The target is a DUF5675 domain-containing protein: MELTLTRTTKRKGCTLGVLVVDGKEMCDTMEPTWRDLKKERKVKGCTAIPEGRYPVVITLSPKFGKWLPLLLNVPFFEGIRIHAGNLPADTEGCILVGEYNEETRQLECSTLYVRLLKQLIVEAKERGEGVWITVK

The starting nanobody, numbered sequentially along its chain: QLQLQESGPGLVKPSETLSLTCTVSGGSVADLLDYWGWIRQPPGKGLEWIGHIIGGEITKYNPSLENRVTISVDTSKNQFSLKLSSVTAADTAVYYCARVGKRPDDFYHRGQGTLVTVSS

Co-folded model of the target and the binder:
């Protein structure tokens, strides 16, 4: 199963994108500030992860006490997950998913979209498929 | 080949609930990645997006209608439905079910449409 995160809007303090699953658009995303890490240093808790293709697994998060998607092998980052949140302050590098409301500048239905994504990943793993995310 | 067929009463009385069902063939409403939606065209007007559902439970509705609209899925019958409560003559339209995209203007496949008249 191939996830594609396409960053569409790079704002001060947040990065908006679209998550596509096997060629079908699923939802919106929100991340911290995008930075060109070839030209500037990571700002702890305030930096979107590097572009790349990463394996995805579901593991128990000690921080959240929940089974969540985890991105593996992310340079300069540890513990990068896809999880629920509404605002840029809800992430320190993780990918938030939901439906972006331009009027409120918040994600909506985030918990429901995480549940949907977890179900898709579980079904893919039950079919014997690897799960990968391309961030670009 | 994906086909969608609307069914339901063609005449609804004011203040009652408009209820339509879309039967899907050549595809599955249980597919978690497909958006299923309802669109209508009032006489002499353009298409109006009513709302959609993904993952069997995640809904978004047109803000002008949202407190009157319910969209739901019945995976056992491979159907999804529209309920529009408290109808008036302004709700007279051709109603279409569709496989749609995330955005209100994205529709990929729609049924032939069914006329619903709201009249005493």
């Amino acid at each position: 199963m191939e996830l594609t995160l396409t960053r569409t809007t790079k704002r001060k303090g947040c990065t908006l994108g679209v998550l596509v699953v096997d060629g079908k658009e699923m939802c919106d995303t929100m991340e911290p500030t995008w930075r060109d890490l070839k030209k500037e240093r990571k700002v702890k808790g305030c930096t979107a992860i590097p572009e790349g293709r990463y394996p995805v697994v579901i593991t128990l998060s000690p921080k959240f006490g929940k089974w969540l998607p985890l991105l593996l092998n992310v340079p300069f980052f540890e513990g990068i997950r896809i999880h629920a949140g509404n605002l840029p302050a809800d992430t320190e590098g993780c990918i938030l998913v939901g439906e972006y409301n331009e009027e409120t500048r918040q994600l909506e239905c985030s918990t429901l979209y995480v549940r949907l994504l977890k179900q898709l990943i579980v079904e893919a793993k039950e079919r014997g498929e690897g799960v990968w995310i391309t961030v670009k | 080949q994906l086909q969608l067929q609307e069914s339901g009463p063609g005449l609804v009385k004011p203040s009652e609930t408009l209820s339509l069902t879309c039967t899907v063939s050549g595809g599955s409403v249980a597919d978690l990645l497909d958006y299923w939606g309802w669109i209508r065209q009032p006489p002499g007007k353009g298409l109006e997006w009513i709302g959609h559902i993904i993952g069997g439970e995640i809904t978004k509705y047109n803000p002008s209608l949202e407190n009157r609209v319910t969209i739901s899925v019945d995976t056992s019958k491979n159907q999804f439905s529209l309920k529009l409560s408290s109808v008036t003559a302004a709700d007279t339209a051709v109603y279409y079910c569709a496989r749609v995209g995330k955005r209100p203007d994205d529709f990929y496949h729609r049924g032939q449409g069914t006329l619903v008249t709201v009249s005493s």

All structures and binding effects described here are model predictions, not experimental results.

The first design combines L32F and E57D, and predicted affinity falls sharply against the starting nanobody. In CDR1, binder Leu32 lies against target Leu116, Gln119 and Leu120, whereas Phe32 keeps only Gln119. In CDR2, Asp57 preserves the salt bridge that Glu57 makes with target Arg115. Lost hydrophobic packing is the likelier cause, though the replacements are not tested separately. The parent sequence, meaning the best design so far, stays unchanged.

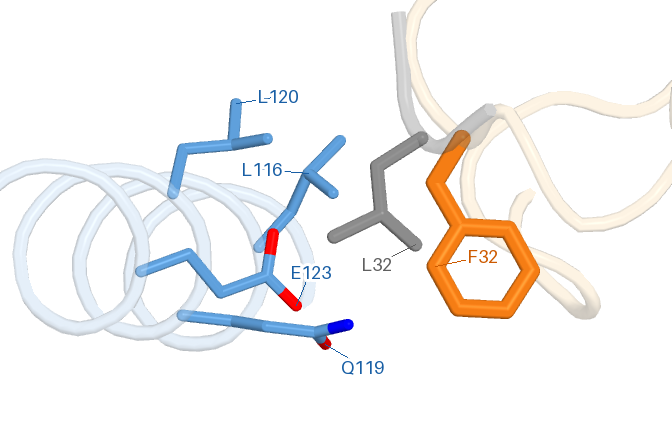
L32F beside target Leu116, Gln119 and Leu120, with the old side chain gray, the new one orange and target residues blue. Only one of the repeated predictions is pictured each time, with dashes for its possible hydrogen bonds; the text goes by what most predictions agree on, which may be fewer bonds.

With K60F and K102F, the modelled interaction gets much weaker. Binder Lys60 pairs with target Glu99, while Lys102 in CDR3 pairs with target Asp28 and rests against Glu25 and Cys27. Phenylalanine cannot complement these acidic sites, which may explain the loss, but the variant has no reliable binding pose.

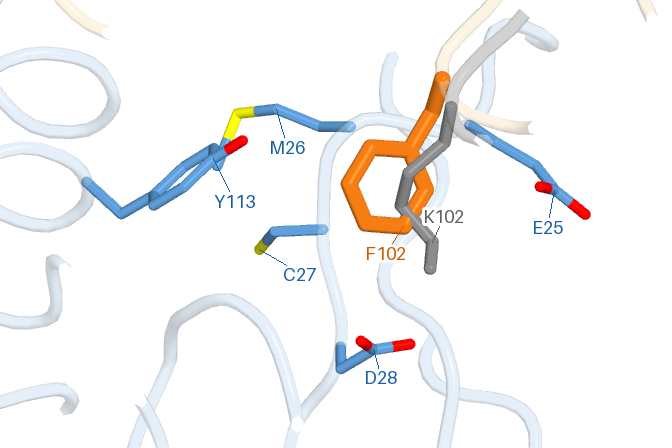
K102F near target Glu25, Cys27 and Asp28.

L33W lowers predicted affinity greatly. Binder Leu33 nestles among target Val21, Lys24, Met26 and Leu120. The tryptophan variant cannot be placed with confidence, plausibly because an indole is too bulky for this mostly hydrophobic site.

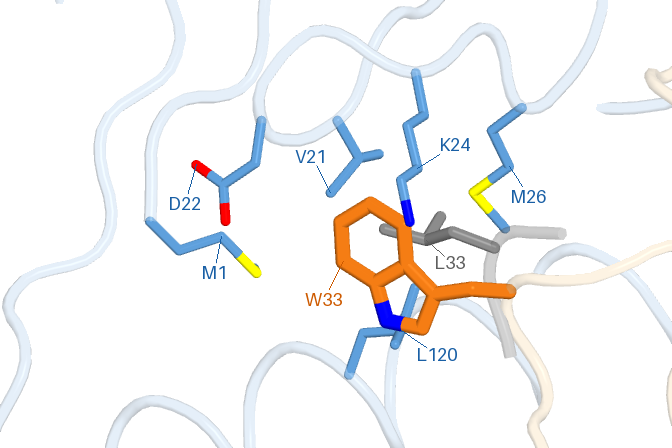
L33W among target Val21, Lys24, Met26 and Leu120.

For L33Y with E57Y, predicted affinity is far lower, and the pose is uncertain. The binder again puts a large ring in place of Leu33 and also gives up the charge facing target Arg115. The L33W result makes position 33 the stronger suspect.

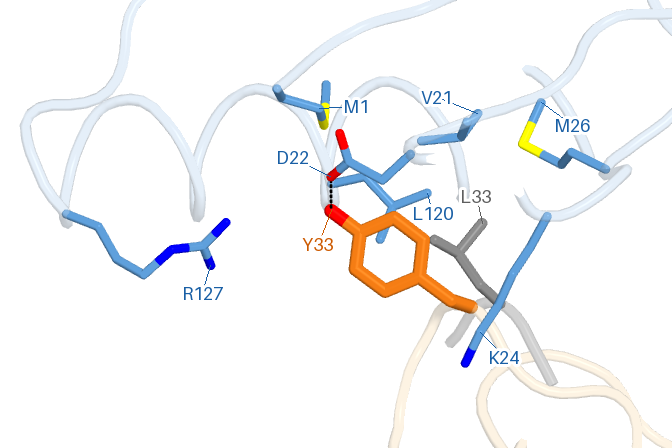
L33Y with target Val21, Lys24, Met26 and Leu120.

K102W alone makes the modelled interaction much weaker. No dependable pose emerges, but binder Lys102 appears hard to replace: its slender chain lies along target Glu25 and Cys27 while its amine reaches Asp28. Tryptophan offers neither that flexibility nor that charge.

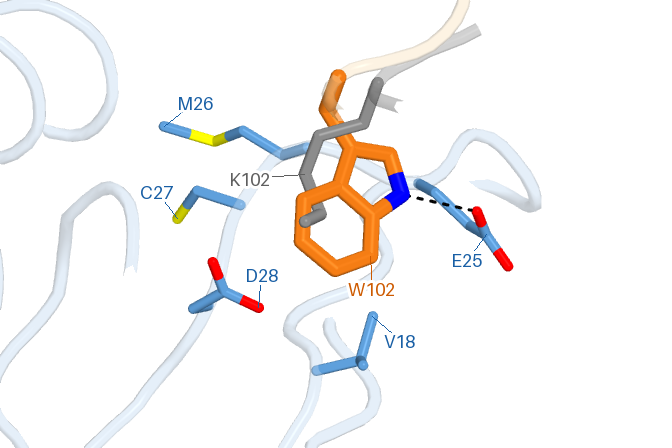
K102W beside target Glu25, Met26, Cys27 and Asp28.

With E57W, predicted affinity decreases. Binder Trp57 trades the salt bridge for packing against target Leu112, Arg115 and Leu116. Nearby, binder Ile58 loses contact with target Cys109, and binder Lys60 loses its salt bridge to target Glu99. The new packing apparently does not repay these losses.

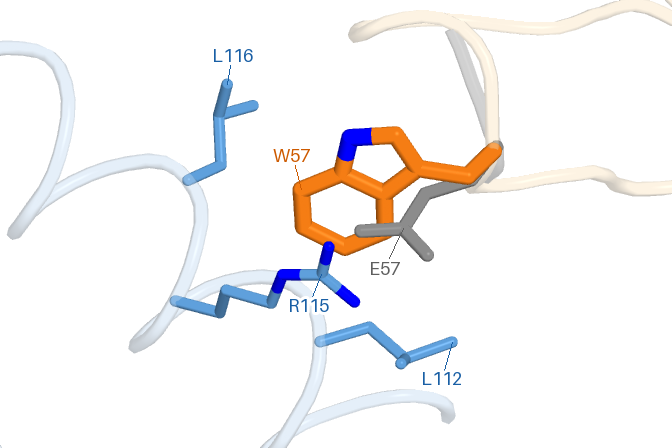
E57W against target Leu112, Arg115 and Leu116.

Pairing I58W with K102W makes predicted affinity fall steeply. In the parent sequence, Ile58 sits against target Cys109, Leu112, Tyr113 and Leu116; the variant's contacts cannot be read reliably. Since K102W is damaging by itself, this says little about I58W.

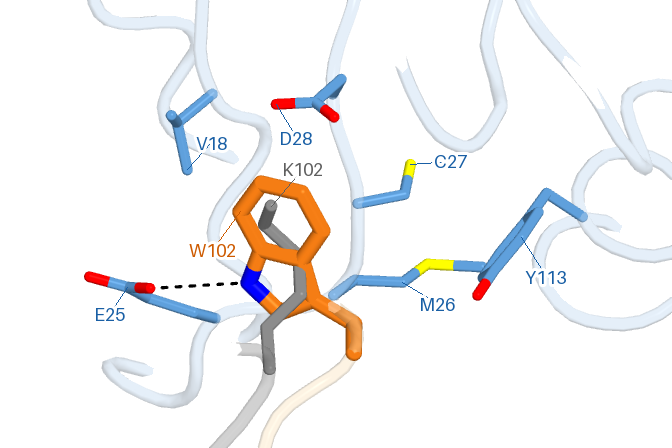
K102W near target Glu25, Cys27, Asp28 and Tyr113.

L32V brings a large decrease in predicted affinity and leaves the binding geometry unresolved. Valine is shorter than leucine and branches closer to the backbone, so it may fit poorly against Leu116, Gln119 and Leu120 on the target helix.

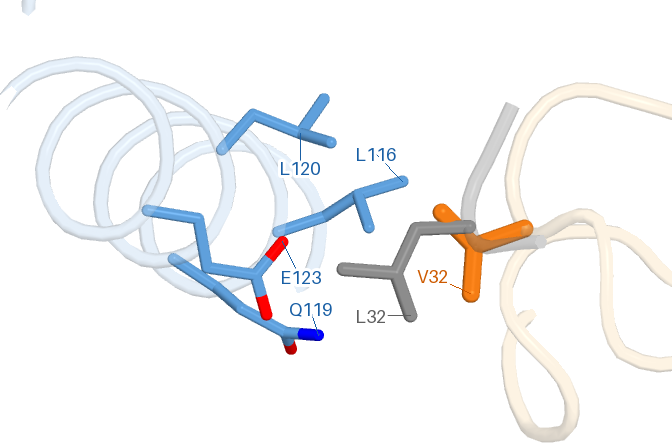
L32V facing target Leu116, Gln119, Leu120 and Glu123.

After I58F, the modelled interaction is far weaker. There is no trustworthy pose, but the space around target Leu112, Tyr113 and Leu116 presumably suits the binder's compact Ile58 better than a rigid ring.

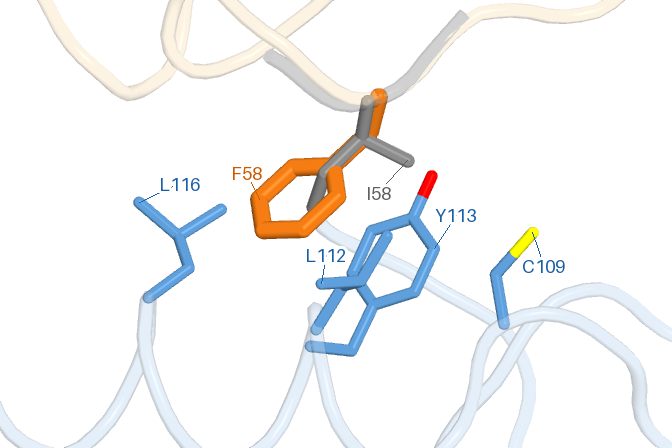
I58F among target Cys109, Leu112, Tyr113 and Leu116.

With I54F, predicted affinity rises. In CDR2, binder Phe54 keeps isoleucine's contacts with target Tyr113 and Leu116 and also reaches Met26. Binder Tyr35 loses its hydrogen bonds to target Tyr113 and the Met26 backbone, and binder Ile58 leaves target Cys109. A better hydrophobic fit may outweigh those losses. This design becomes the parent sequence.

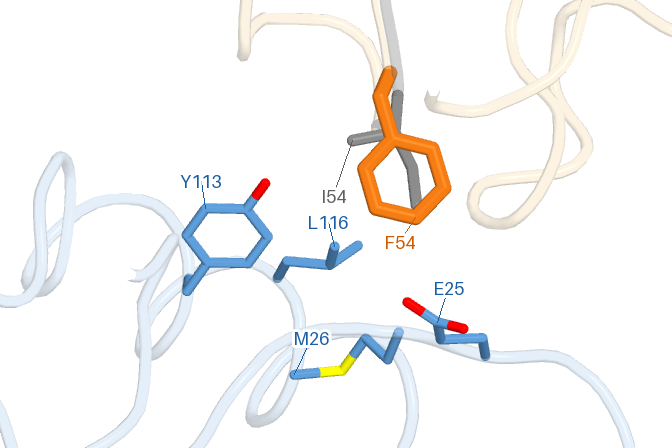
I54F beside target Met26, Tyr113 and Leu116.

D31E leaves predicted affinity essentially unchanged and is not kept. Although binder Asp31 pairs with target Lys24 in the starting complex, neither it nor Glu31 holds a persistent contact in this background, and the charge is conserved.

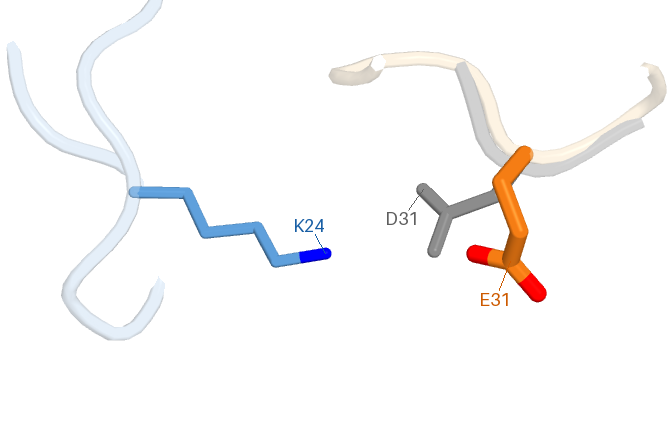
D31E near target Lys24.

L32I makes predicted affinity much lower, with no convincing pose. Isoleucine matches leucine in size and differs in branching. Taken with the phenylalanine and valine designs, this suggests that the surface at target Leu116, Gln119 and Leu120 selects for leucine's particular shape.

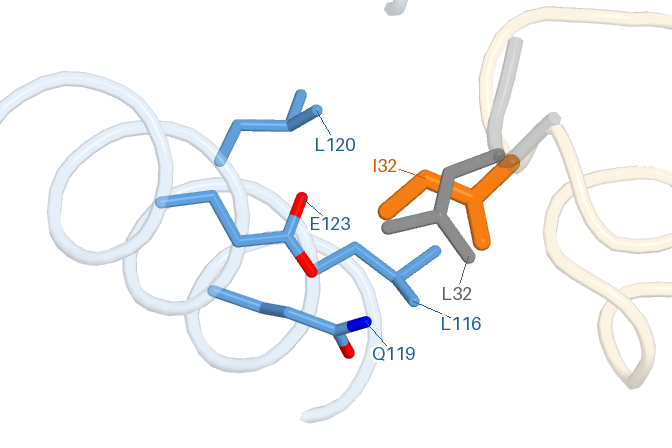
L32I against target Leu116, Gln119, Leu120 and Glu123.

When F54L and E57V come together, the modelled interaction weakens greatly. Binder Leu54 retains target Tyr113 and Leu116 but not Met26, while binder Val57 loses the salt bridge to target Arg115 and finds no lasting substitute. Contacts gained by binder Tyr35, Lys60 and Lys102, with target Met26, Glu99 and Glu25 respectively, do not compensate. Leaving position 57 without a partner may be the main cost, though either replacement could contribute.

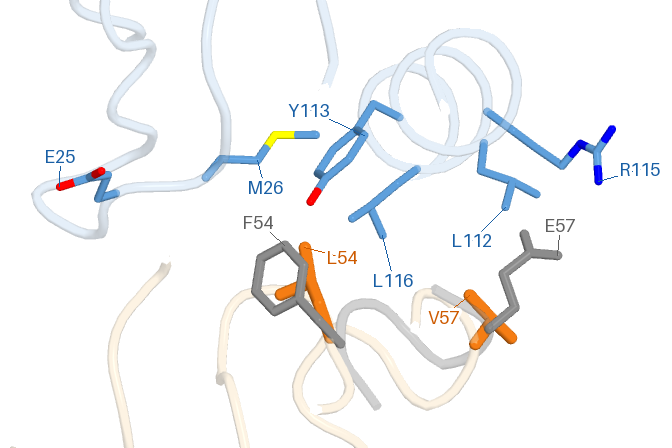
F54L and E57V with target Met26, Tyr113, Arg115 and Leu116.

Y35R with E57F makes the modelled interaction stronger. Binder Phe57 gives up the salt bridge but lies across target Leu112, Arg115 and Leu116, where the leucines and arginine's aliphatic stem offer a ring a suitable surface. Binder Ile58 also picks up contact with target Leu116. Binder Arg35 only grazes target Glu25, Met26 and Tyr113, replacing a tyrosine with no stable contact in this background. Credit cannot be divided between the replacements, and both enter the parent sequence.

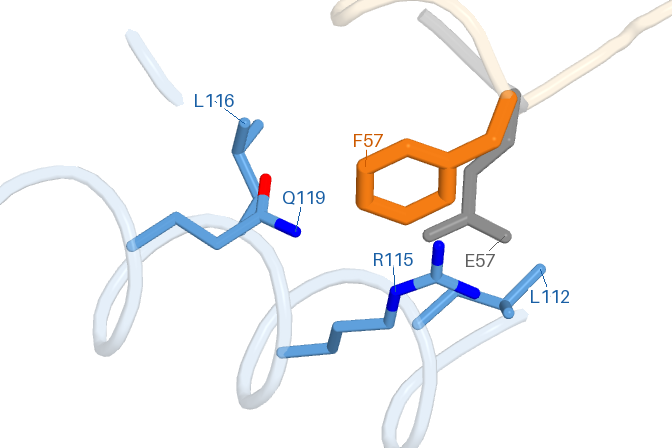
E57F beside target Leu112, Arg115, Leu116 and Gln119.

With F54S and F57Y, predicted affinity falls sharply. Binder Tyr57 keeps the ring's packing and adds hydrogen bonds to target Gln119 and the Leu116 backbone, and binder Ile58 regains target Cys109. The small, polar Ser54, however, merely brushes target Tyr113, so lost hydrophobic contact at binder position 54 probably dominates.

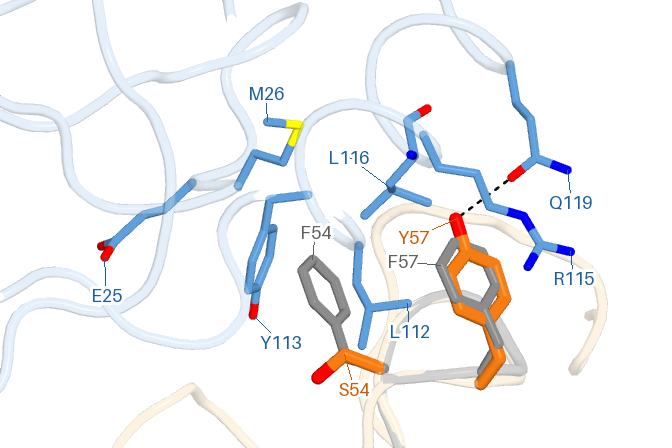
F54S and F57Y near target Met26, Tyr113, Leu116 and Gln119.

F54W produces a large decrease in predicted affinity. Despite its size, binder Trp54 contacts only target Tyr113, losing Met26 and Leu116. The indole seems too big to settle where phenylalanine does.

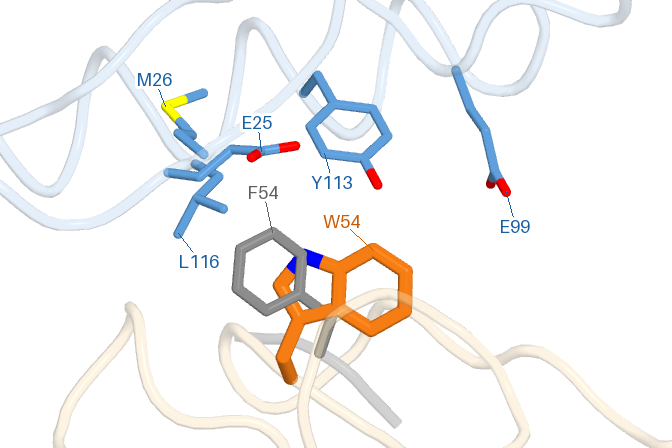
F54W with target Met26, Tyr113 and Leu116.

For F54L with F107V, predicted affinity is higher, and both replacements pass into the parent sequence. Binder Leu54 holds target Tyr113 and Leu116 without Met26, so that contact is evidently dispensable here. Binder position 107 in CDR3 has no consistent target contact before or after. Binder Arg35 gains a hydrogen bond to the backbone of target Glu25, and binder Lys102 exchanges a salt bridge with that glutamate for packing against it and target Cys27. These shifts may help, but the contacts do not clearly explain the gain. F54L fares very differently alongside E57V, so its value may depend on the surrounding sequence.

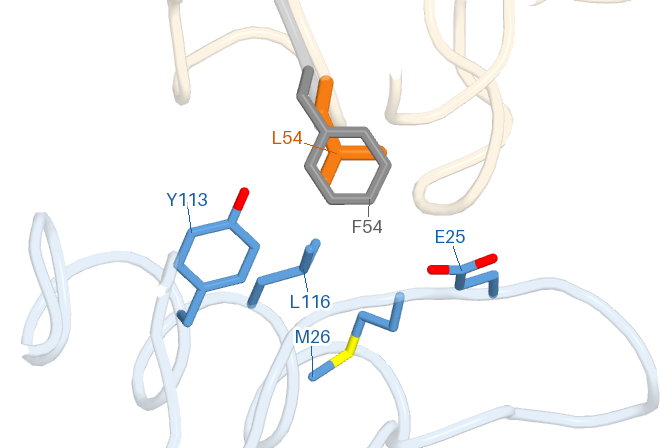
F54L beside target Glu25, Met26, Tyr113 and Leu116.

F57Y with K60N leaves predicted affinity about level. Binder Tyr57 again adds hydrogen bonds to target Gln119 and the Leu116 backbone, while binder Asn60 replaces lysine's packing and salt bridge at target Glu99 with a hydrogen bond. A gain and a loss may cancel, or both may matter little. Neither replacement is kept.

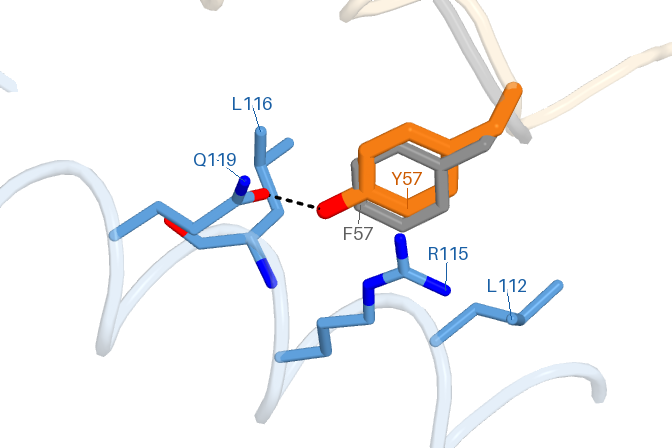
F57Y against target Leu112, Arg115, Leu116 and Gln119.

The best design overall carries Y35R, I54L, E57F and F107V relative to the start, with a confidently modelled interface and much higher predicted affinity: QLQLQESGPGLVKPSETLSLTCTVSGGSVADLLDRWGWIRQPPGKGLEWIGHILGGFITKYNPSLENRVTISVDTSKNQFSLKLSSVTAADTAVYYCARVGKRPDDVYHRGQGTLVTVSS

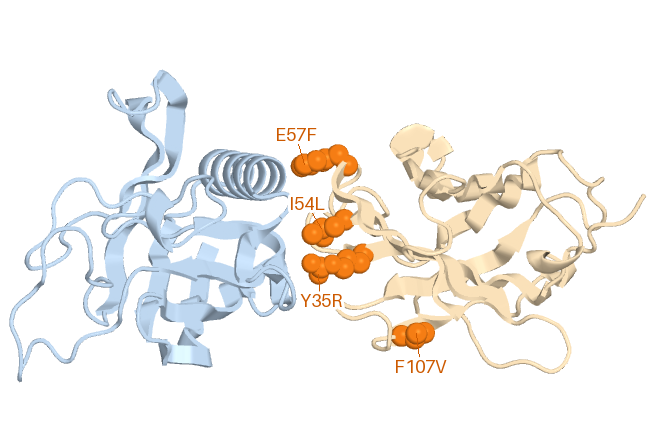
The whole final complex, with the target pale blue, the binder pale orange and the side chains changed by Y35R, I54L, E57F and F107V as orange spheres.

The predictions favor a binder that covers the target's helical face from Leu112 to Glu123, and the neighboring Val21 and Met26, with closely fitted hydrophobic side chains. On the binder, that means leucine at 32 and 33, isoleucine at 58, leucine or phenylalanine at 54 depending on context, and phenylalanine, or possibly tyrosine, at 57.

Around this patch, they favor complementary charges. Binder Asp31 and Asp34 pair with target Lys24, while binder Lys60, Lys102 and Arg103 pair with target Glu99, Asp28 and Glu25 respectively. Binder Arg35 adds hydrogen bonds to the backbone of target Glu25 and Met26. The predictions argue against aromatic rings at binder positions 32, 33, 58 and 102, beta-branched residues at 32, and tryptophan at 54 or 57. Serine at 54 and valine at 57 also look unfavorable, though each appears only alongside another replacement.